# A nanobody against a Parvularculaceae DUF952 protein

The target was a DUF952 domain-containing protein from a Parvularculaceae bacterium.

Target sequence: MTAIYKILSLADWRGALESGLVPPADIDRRDGFIHLSAEDQVLETARLHFAGREDLVAAEFCAEDFGDHLKWEASRGGALFPHLFAELRADKATLARRLVAADGGFEFGGDVE

Starting nanobody, numbered sequentially along the chain: QVQLQESGGGLVQAGSSLRLACAATGSSFSDYTMGWYRQAPGKQRGMVAIITPSGTTHYADSVKGRFTISRDNAKNTVYLQMNSLKPEDTATYYCHALNLERGTSASESYAYWGQGTQVTVSS

This is the structural model for those sequences.
């Protein structure tokens, strides 16, 4: 399976577990699709766009579960990033991990749930 | 809440053109990411074309250069112009709407499907 990640607050993640739906972020609403990150992209995305946050979770999903709703498109630096053109349901997550501050950026912390 | 109604399907010969339309109910259509997906018997539903609120388009490789997605926000309608049709384009075509402005309620989906319209391309 190919791991892809949504970065969100712990509060939003807990809300998503209760409602069944991961809420779109402001950037998702603006661009018209849900932004996700590959495993080798997630920590840099956190460093660039979420600096200083202490409440972050990376929720892990299997890219293969989304079929053709997931499209890999060139973005930052020409690399392909996963863009989701569907609801992101919380029960599709395989796990969720904290993102913790480390050396001017982030590293994966302990599991949530 | 969004309801979607497709039209424009039919039986045509290879090389012909068709235009599908999908009328949406609900406010804020201009905020929706609209798409067309298709499913042939025994196959998984696959993306054909997507258009975002900003007008950015995405196409499956198999239809690039032949199909064009467009939207008319005044009419709450998305279109799929299908040119140079091939037998392998035969499928049920479904309209899909993604409303990312409304996706946070426990009781409200933010993705919606139409009922589908059949396109059959004979050789």
């Amino acid at each position: 399976m190919t791991a892809i990640y949504k970065i969100l607050s712990l509060a939003d993640w807990r809300g998503a577990l209760e409602s069944g739906l991961v809420p779109p972020a402001d950037i998702d609403r603006r661009d018209g699709f849900i932004h996700l990150s590959a495993e080798d992209q997630v920590l840099e995305t956190a460093r660039l766009h979420f600096a200083g946050r202490e409440d972050l979770v990376a929720a892990e999903f299997c890219a293969e579960d989304f079929g053709d709703h997931l499209k890999w498109e060139a973005s930052r630096g020409g690399a392909l990033f996963p863009h989701l053109f569907a609801e992101l349901r919380a029960d599709k997550a395989t796990l969720a991990r904290r993102l913790v501050a480390a050396d001017g950026g982030f590293e994966f912390g302990g599991d949530v749930e | 809440q969004v309801q979607l109604q497709e039209s424009g399907g039919g039986l045509v010969q290879a090389g012909s053109s068709l235009r599908l339309a999908c009328a949406a109910t609900g406010s804020s259509f201009s905020d929706y990411t609209m798409g067309w997906y298709r499913q042939a018997p025994g196959k998984q539903r696959g993306m054909v074309a997507i258009i975002t609120p900003s007008g950015t388009t995405h196409y499956a490789d198999s239809v690039k250069g032949r199909f064009t997605i467009s939207r008319d926000n005044a009419k709450n309608t998305v279109y799929l112009q299908m040119n140079s049709l091939k037998p392998e384009d035969t499928a049920t075509y479904y309209c899909h709407a993604l409303n990312l402005e409304r996706g946070t309620s426990a009781s409200e989906s933010y993705a919606y499907w139409g009922q589908g319209t059949q396109v059959t391309v004979s050789s």

All structures and binding changes described here were predicted by a computational model, not observed in experiments.

## Binder positions 100, 33 and 110

Trial 1 changed leucine 100 to glutamine in CDR3, and the mutation was predicted to be severely damaging. The leucine had nestled among the target's Pro24, Asp28, Arg29, Gly32, Phe33 and Ile34. With glutamine, the model could not place the binder reliably. A polar amide probably suited this partly hydrophobic pocket poorly.

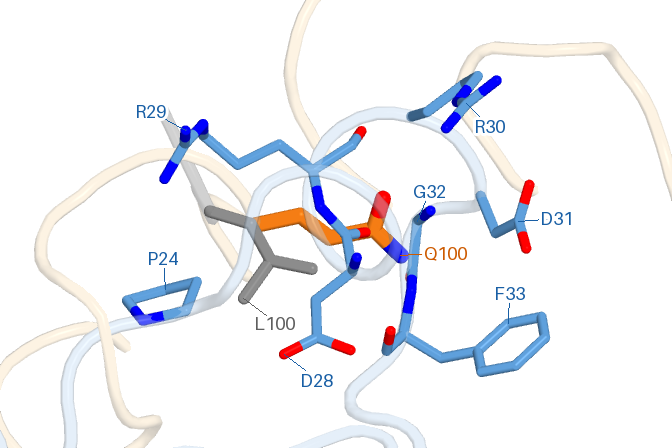
Leucine 100 (gray) to glutamine (orange) near target Pro24, Arg29 and Phe33 (blue), with the variant overlaid on the earlier pose. Here and below, any dashes link polar atoms that lie close in one sampled model; some don't hold up in repeat predictions, and the text doesn't count them.

Trial 2, threonine 33 to valine in CDR1, gave a poorer predicted binder. The threonine had hydrogen-bonded to the backbone of target Gly32 and rested against Phe85. Valine only touched Gly32, and binder Leu100 lost contact with target Asp28. Since the two side chains are similar in shape, the missing hydroxyl was the likely cause.

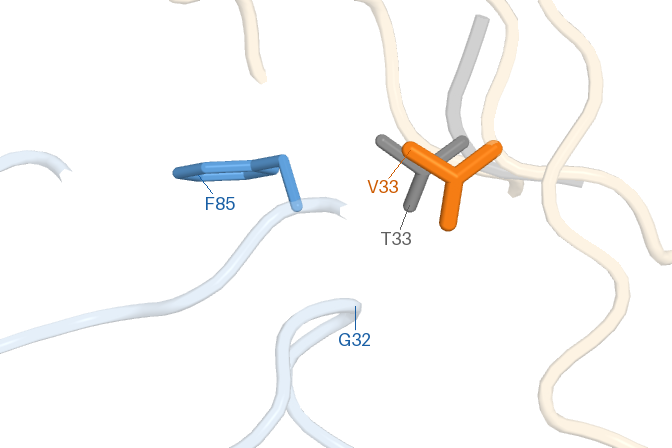
Threonine 33 to valine beside target Gly32 and Phe85.

Trial 3 combined alanine 106 to asparagine with tyrosine 110 to valine, both in CDR3, and underperformed in silico. Asparagine settled against target Ser19, which alanine had only grazed. The tyrosine had lain against the target's Leu21, Pro24, Ile34 and Glu87, hydrogen-bonding to the backbones of Val22 and Leu88 and, through its own backbone, to Glu87. Valine kept only the packing against Glu87, and binder Ala111 lost its hold on that residue. These losses suggested the tyrosine mattered more, though neither mutation was tested alone.

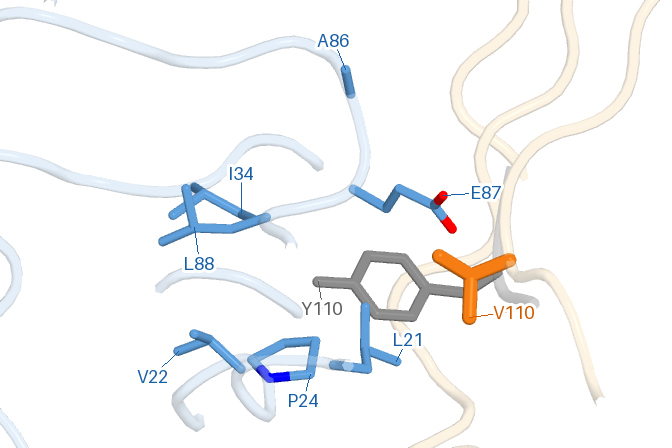
Tyrosine 110 to valine among target Leu21, Val22, Pro24, Ile34, Glu87 and Leu88.

In trial 4, leucine 100 to glutamate and tyrosine 110 to isoleucine made the design far less likely to bind, by the model. No dependable binding arrangement emerged. Either mutation could have been responsible: glutamate brought a charge to the pocket near target Asp28, and isoleucine lacked tyrosine's reach and hydroxyl.

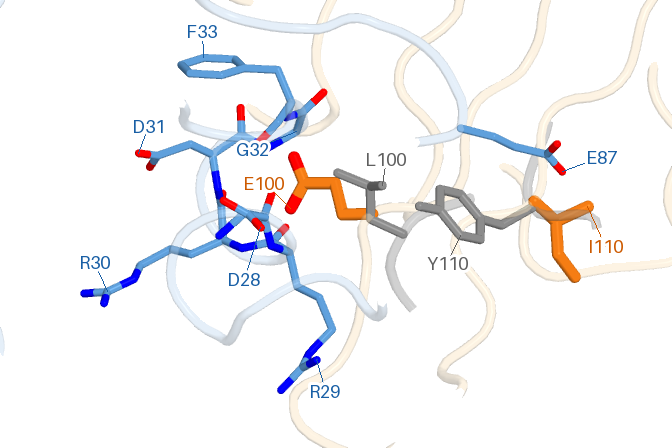
Leucine 100 to glutamate and tyrosine 110 to isoleucine, overlaid on the earlier pose with target Asp28, Arg29, Phe33 and Glu87.

## CDR2 and the base of CDR3

Trial 5 changed tyrosine 59 to glutamine in CDR2 and was predicted to be tolerated, with no real gain. Both side chains merely brushed target Lys71, so there was apparently little to lose. The starting design remained the incumbent.

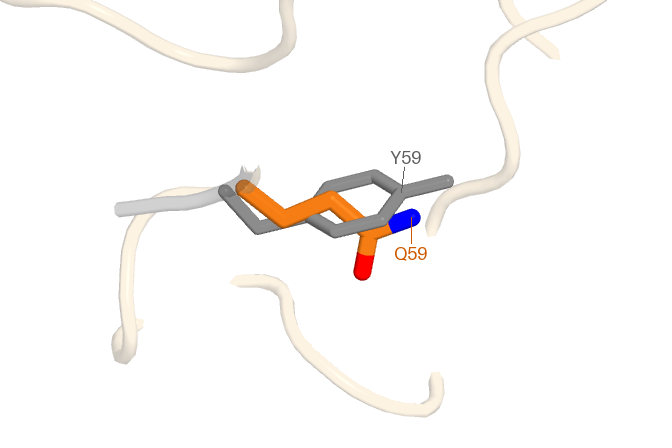
Tyrosine 59 to glutamine, with no target residue close enough to be drawn.

Leucine 98 to methionine, the CDR3 mutation of trial 6, was expected to hurt. Methionine met target Phe85 and Ala86 just as leucine had, but binder Leu100 lost contact with target Ile34. The branched leucine may have been better shaped to support the neighboring part of the loop.

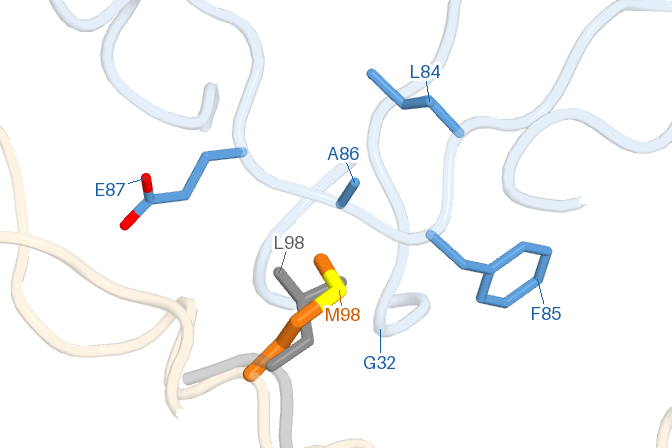
Leucine 98 to methionine beside target Phe85 and Ala86.

Trial 7 took histidine 96 to phenylalanine, at the start of CDR3, and left predicted binding about the same. The new ring retained the contact with target His69 and also reached Phe85. Either aromatic side chain seemed adequate here, and the mutation was not kept.

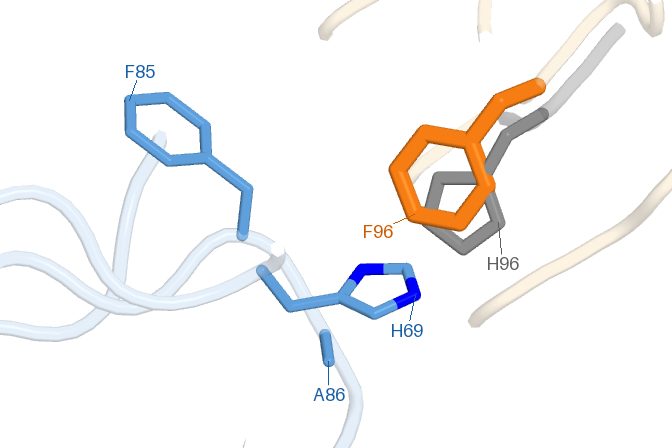
Histidine 96 to phenylalanine near target His69, Phe85 and Ala86.

Trial 8 paired threonine 33 to glutamine with histidine 58 to tryptophan, producing a much poorer predicted binder. The model found no convincing way to seat it. His58, in CDR2, had hydrogen-bonded to target Glu73 and, like Thr33, leaned on target Phe85. Larger side chains may have crowded that ring or broken the hydrogen bonds, but the two effects could not be separated.

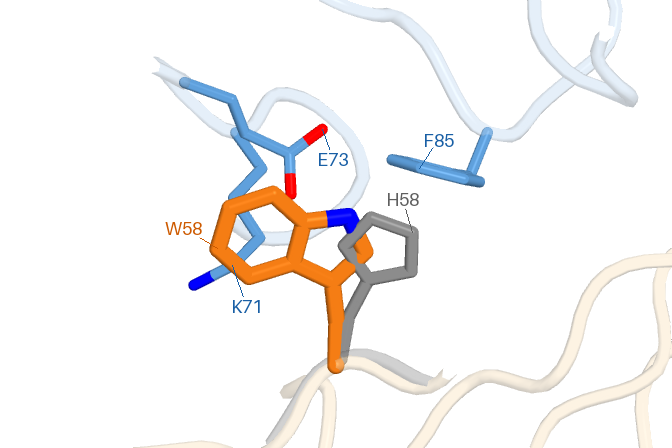
Histidine 58 to tryptophan near target Lys71, Glu73 and Phe85, with the variant overlaid on the earlier pose.

Trial 9 joined histidine 96 to phenylalanine with tyrosine 110 to glutamate and underperformed badly in silico, leaving the binder's placement uncertain. Phe96 alone had been neutral, which pointed to position 110. Glutamate removed the aromatic ring and would have set a negative charge near target Glu87 and the nonpolar Leu21 and Ile34.

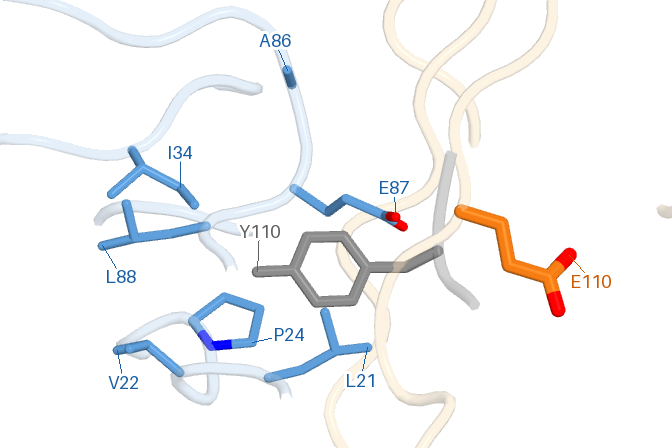
Tyrosine 110 to glutamate with target Leu21, Pro24, Ile34 and Glu87.

## The middle of CDR3

In trial 10, leucine 100 to glycine was predicted to be highly damaging. The complex could not be modelled with confidence. Glycine offered nothing to fill the pocket by target Pro24, Phe33 and Ile34, and may also have loosened the loop. Together with the polar replacements, this suggested that the site needed hydrophobic bulk.

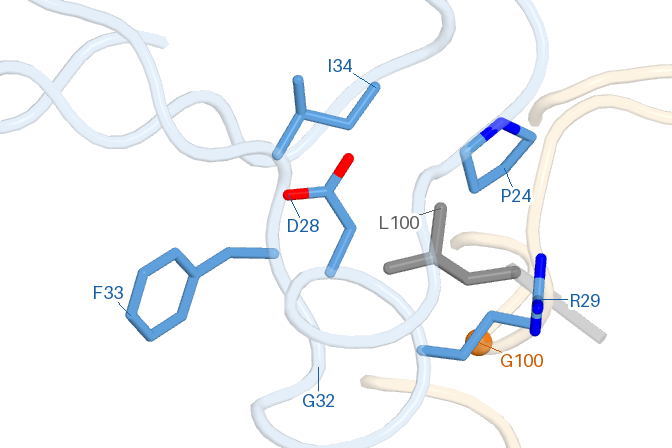
Leucine 100 to glycine near target Pro24, Phe33 and Ile34, with the variant overlaid on the earlier pose.

Trial 11, glutamate 101 to valine, was predicted to be advantageous, and the variant became the incumbent. Both residues lay against target Arg29. Despite the opposite charges, the glutamate had shown only packing there, with no salt bridge. Valine may have suited the arginine's hydrocarbon stem better, though the contacts alone did not explain the gain.

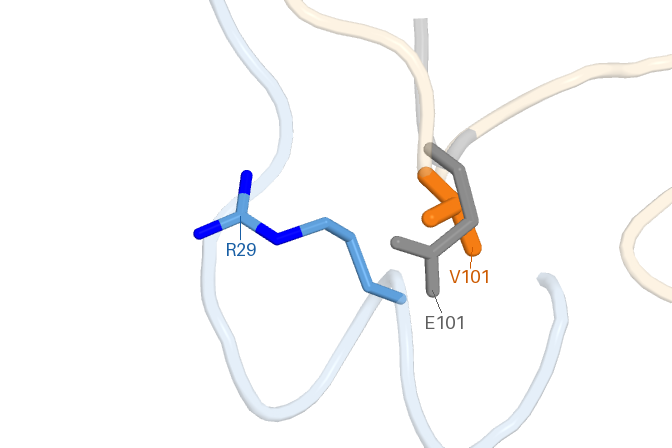
Glutamate 101 to valine beside target Arg29.

Trial 12 added arginine 102 to valine and threonine 104 to valine, and outperformed the incumbent in silico. Neither original residue had held a lasting contact with the target. Val102 still had none, but Val104 now rested on target Leu21 and Pro23. That hydrophobic contact was a plausible source of the gain, although removing the arginine may also have contributed. Both mutations were carried forward.

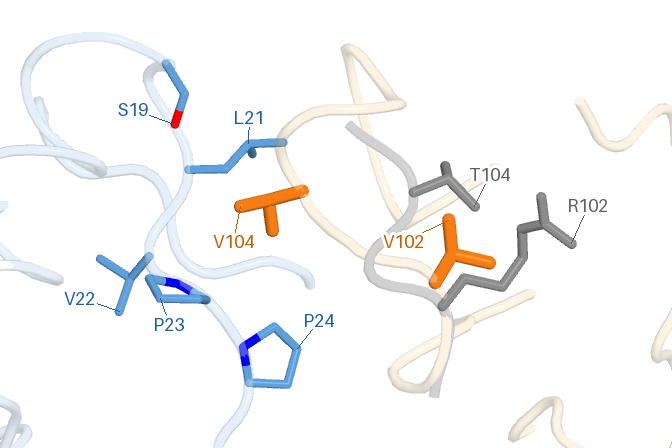
Threonine 104 to valine and arginine 102 to valine near target Leu21, Pro23 and Pro24, with the old binder overlaid on the new pose.

With glycine 103 to serine, trial 13 produced a better predicted binder and a new incumbent. Neither residue engaged the target consistently. However, binder Val102 now reached target Pro24, and the backbone of binder Glu108 hydrogen-bonded to target Arg89. Serine is less flexible than glycine and may have steadied the loop in a shape that presented these residues.

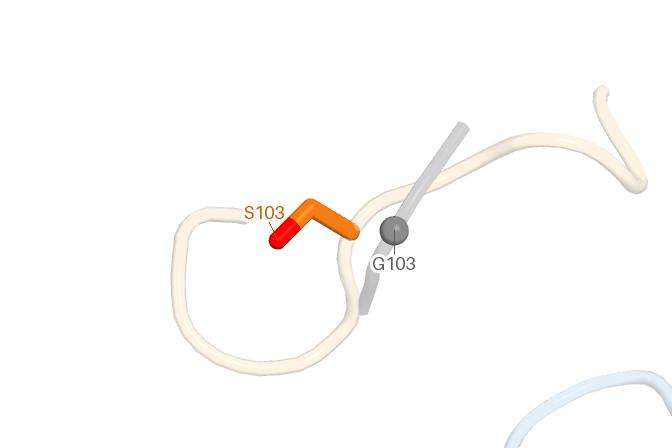
Glycine 103 to serine, with no target residue near enough to be drawn.

## CDR3 along the target's Leu21 and Glu87 loops

Trial 14 changed leucine 98 to phenylalanine and valine 104 to tryptophan, a pair expected to hurt greatly. Phe98 added target Glu87 to its contacts with Phe85 and Ala86, while Trp104 kept Pro23 and exchanged Leu21 for Pro24. Elsewhere, binder Val101 left target Arg29, Glu108 lost its bond to Arg89, and Tyr110 came away from Ile34. One or both large rings probably displaced the loop, costing more than their new contacts supplied.

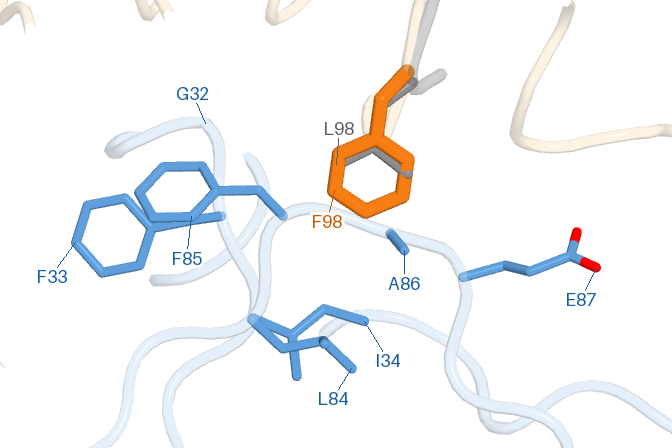
Leucine 98 to phenylalanine near target Phe85, Ala86 and Glu87.

Serine 109 to proline, in trial 15, left the design much less likely to bind, by the model. The serine had hydrogen-bonded to target Glu87, whereas proline only skimmed Glu87 and Leu21. The bond from binder Glu108 to target Arg89 also disappeared. Proline has no hydrogen-bond donor and restricts the backbone, and either property could have disrupted this stretch.

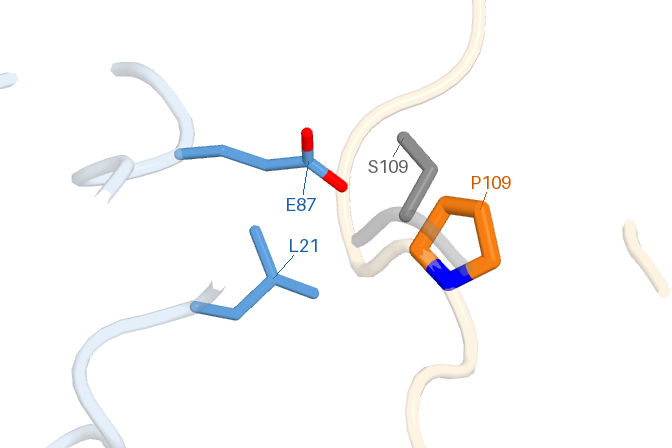
Serine 109 to proline near target Leu21 and Glu87.

Trial 16 changed valine 102 to tyrosine and was predicted to be damaging. The tyrosine contacted target Leu21 instead of Pro24, and binder Val104 lost both Leu21 and Pro23. The larger side chain appeared to compete with its neighbor for the same patch.

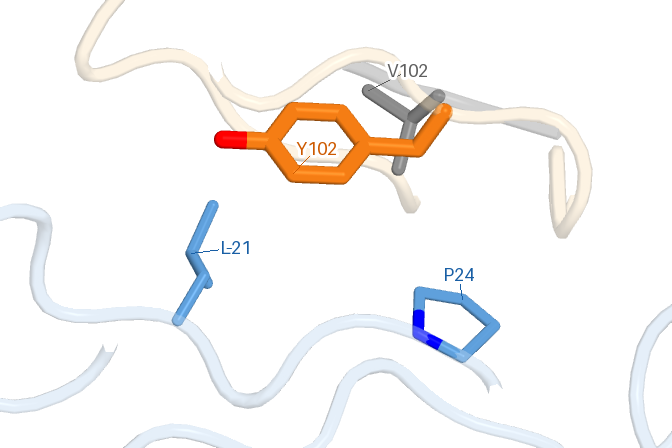
Valine 102 to tyrosine beside target Leu21 and Pro24.

Trial 17, glutamate 108 to lysine, made essentially no difference to predicted binding. The hydrogen bond to target Arg89 survived. It came from the binder's backbone, which probably explained why reversing the side chain's charge mattered so little. The incumbent stood.

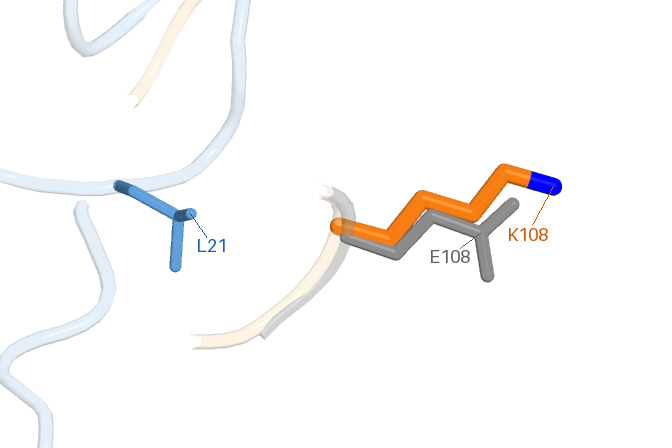
Glutamate 108 to lysine with target Leu21.

## The interface as a whole

The best design came from trial 13 and carried glutamate 101 to valine, arginine 102 to valine, glycine 103 to serine and threonine 104 to valine. It was a far better predicted binder than the start, with a confidently modelled interface.

Its sequence: QVQLQESGGGLVQAGSSLRLACAATGSSFSDYTMGWYRQAPGKQRGMVAIITPSGTTHYADSVKGRFTISRDNAKNTVYLQMNSLKPEDTATYYCHALNLVVSVSASESYAYWGQGTQVTVSS

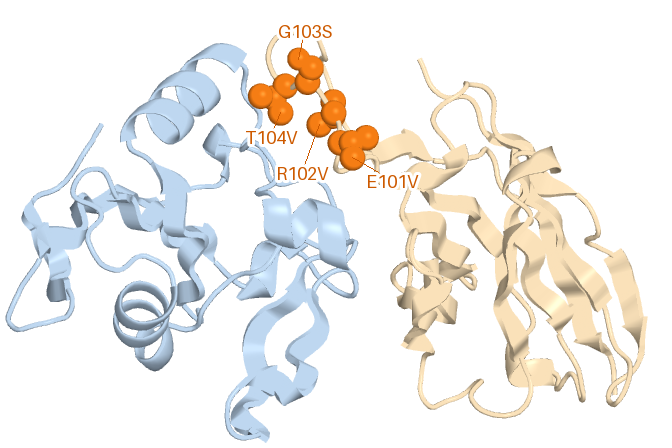
The final complex, with the target in pale blue, the binder in pale orange and the mutated side chains as orange spheres.

The predictions favored a binder anchored by Leu100, filling the pocket by target Pro24, Phe33 and Ile34, and by Tyr110, combining aromatic packing with hydrogen bonds to the target backbone. Around these, they favored leucine at 98 against target Phe85, and small hydroxyl-bearing residues at 33 and 109 for bonding to target Gly32 and Glu87. Binder His58 bonded to target Glu73 but was never varied alone. Framework residues Tyr37, Met47 and Trp113 met the target's Asp68, His69 and Lys71 and went untested.

The predicted gains came from the middle of CDR3, with compact valines at 101, 102 and 104 facing target Arg29, Pro24, Leu21 and Pro23, and serine in place of glycine at 103. Positions 59, 96 and 108 accepted the substitutions tried. The model disfavored polar or tiny residues at 100, designs lacking tyrosine at 110, proline at 109, and bulky rings at 102 or at 98 and 104 together.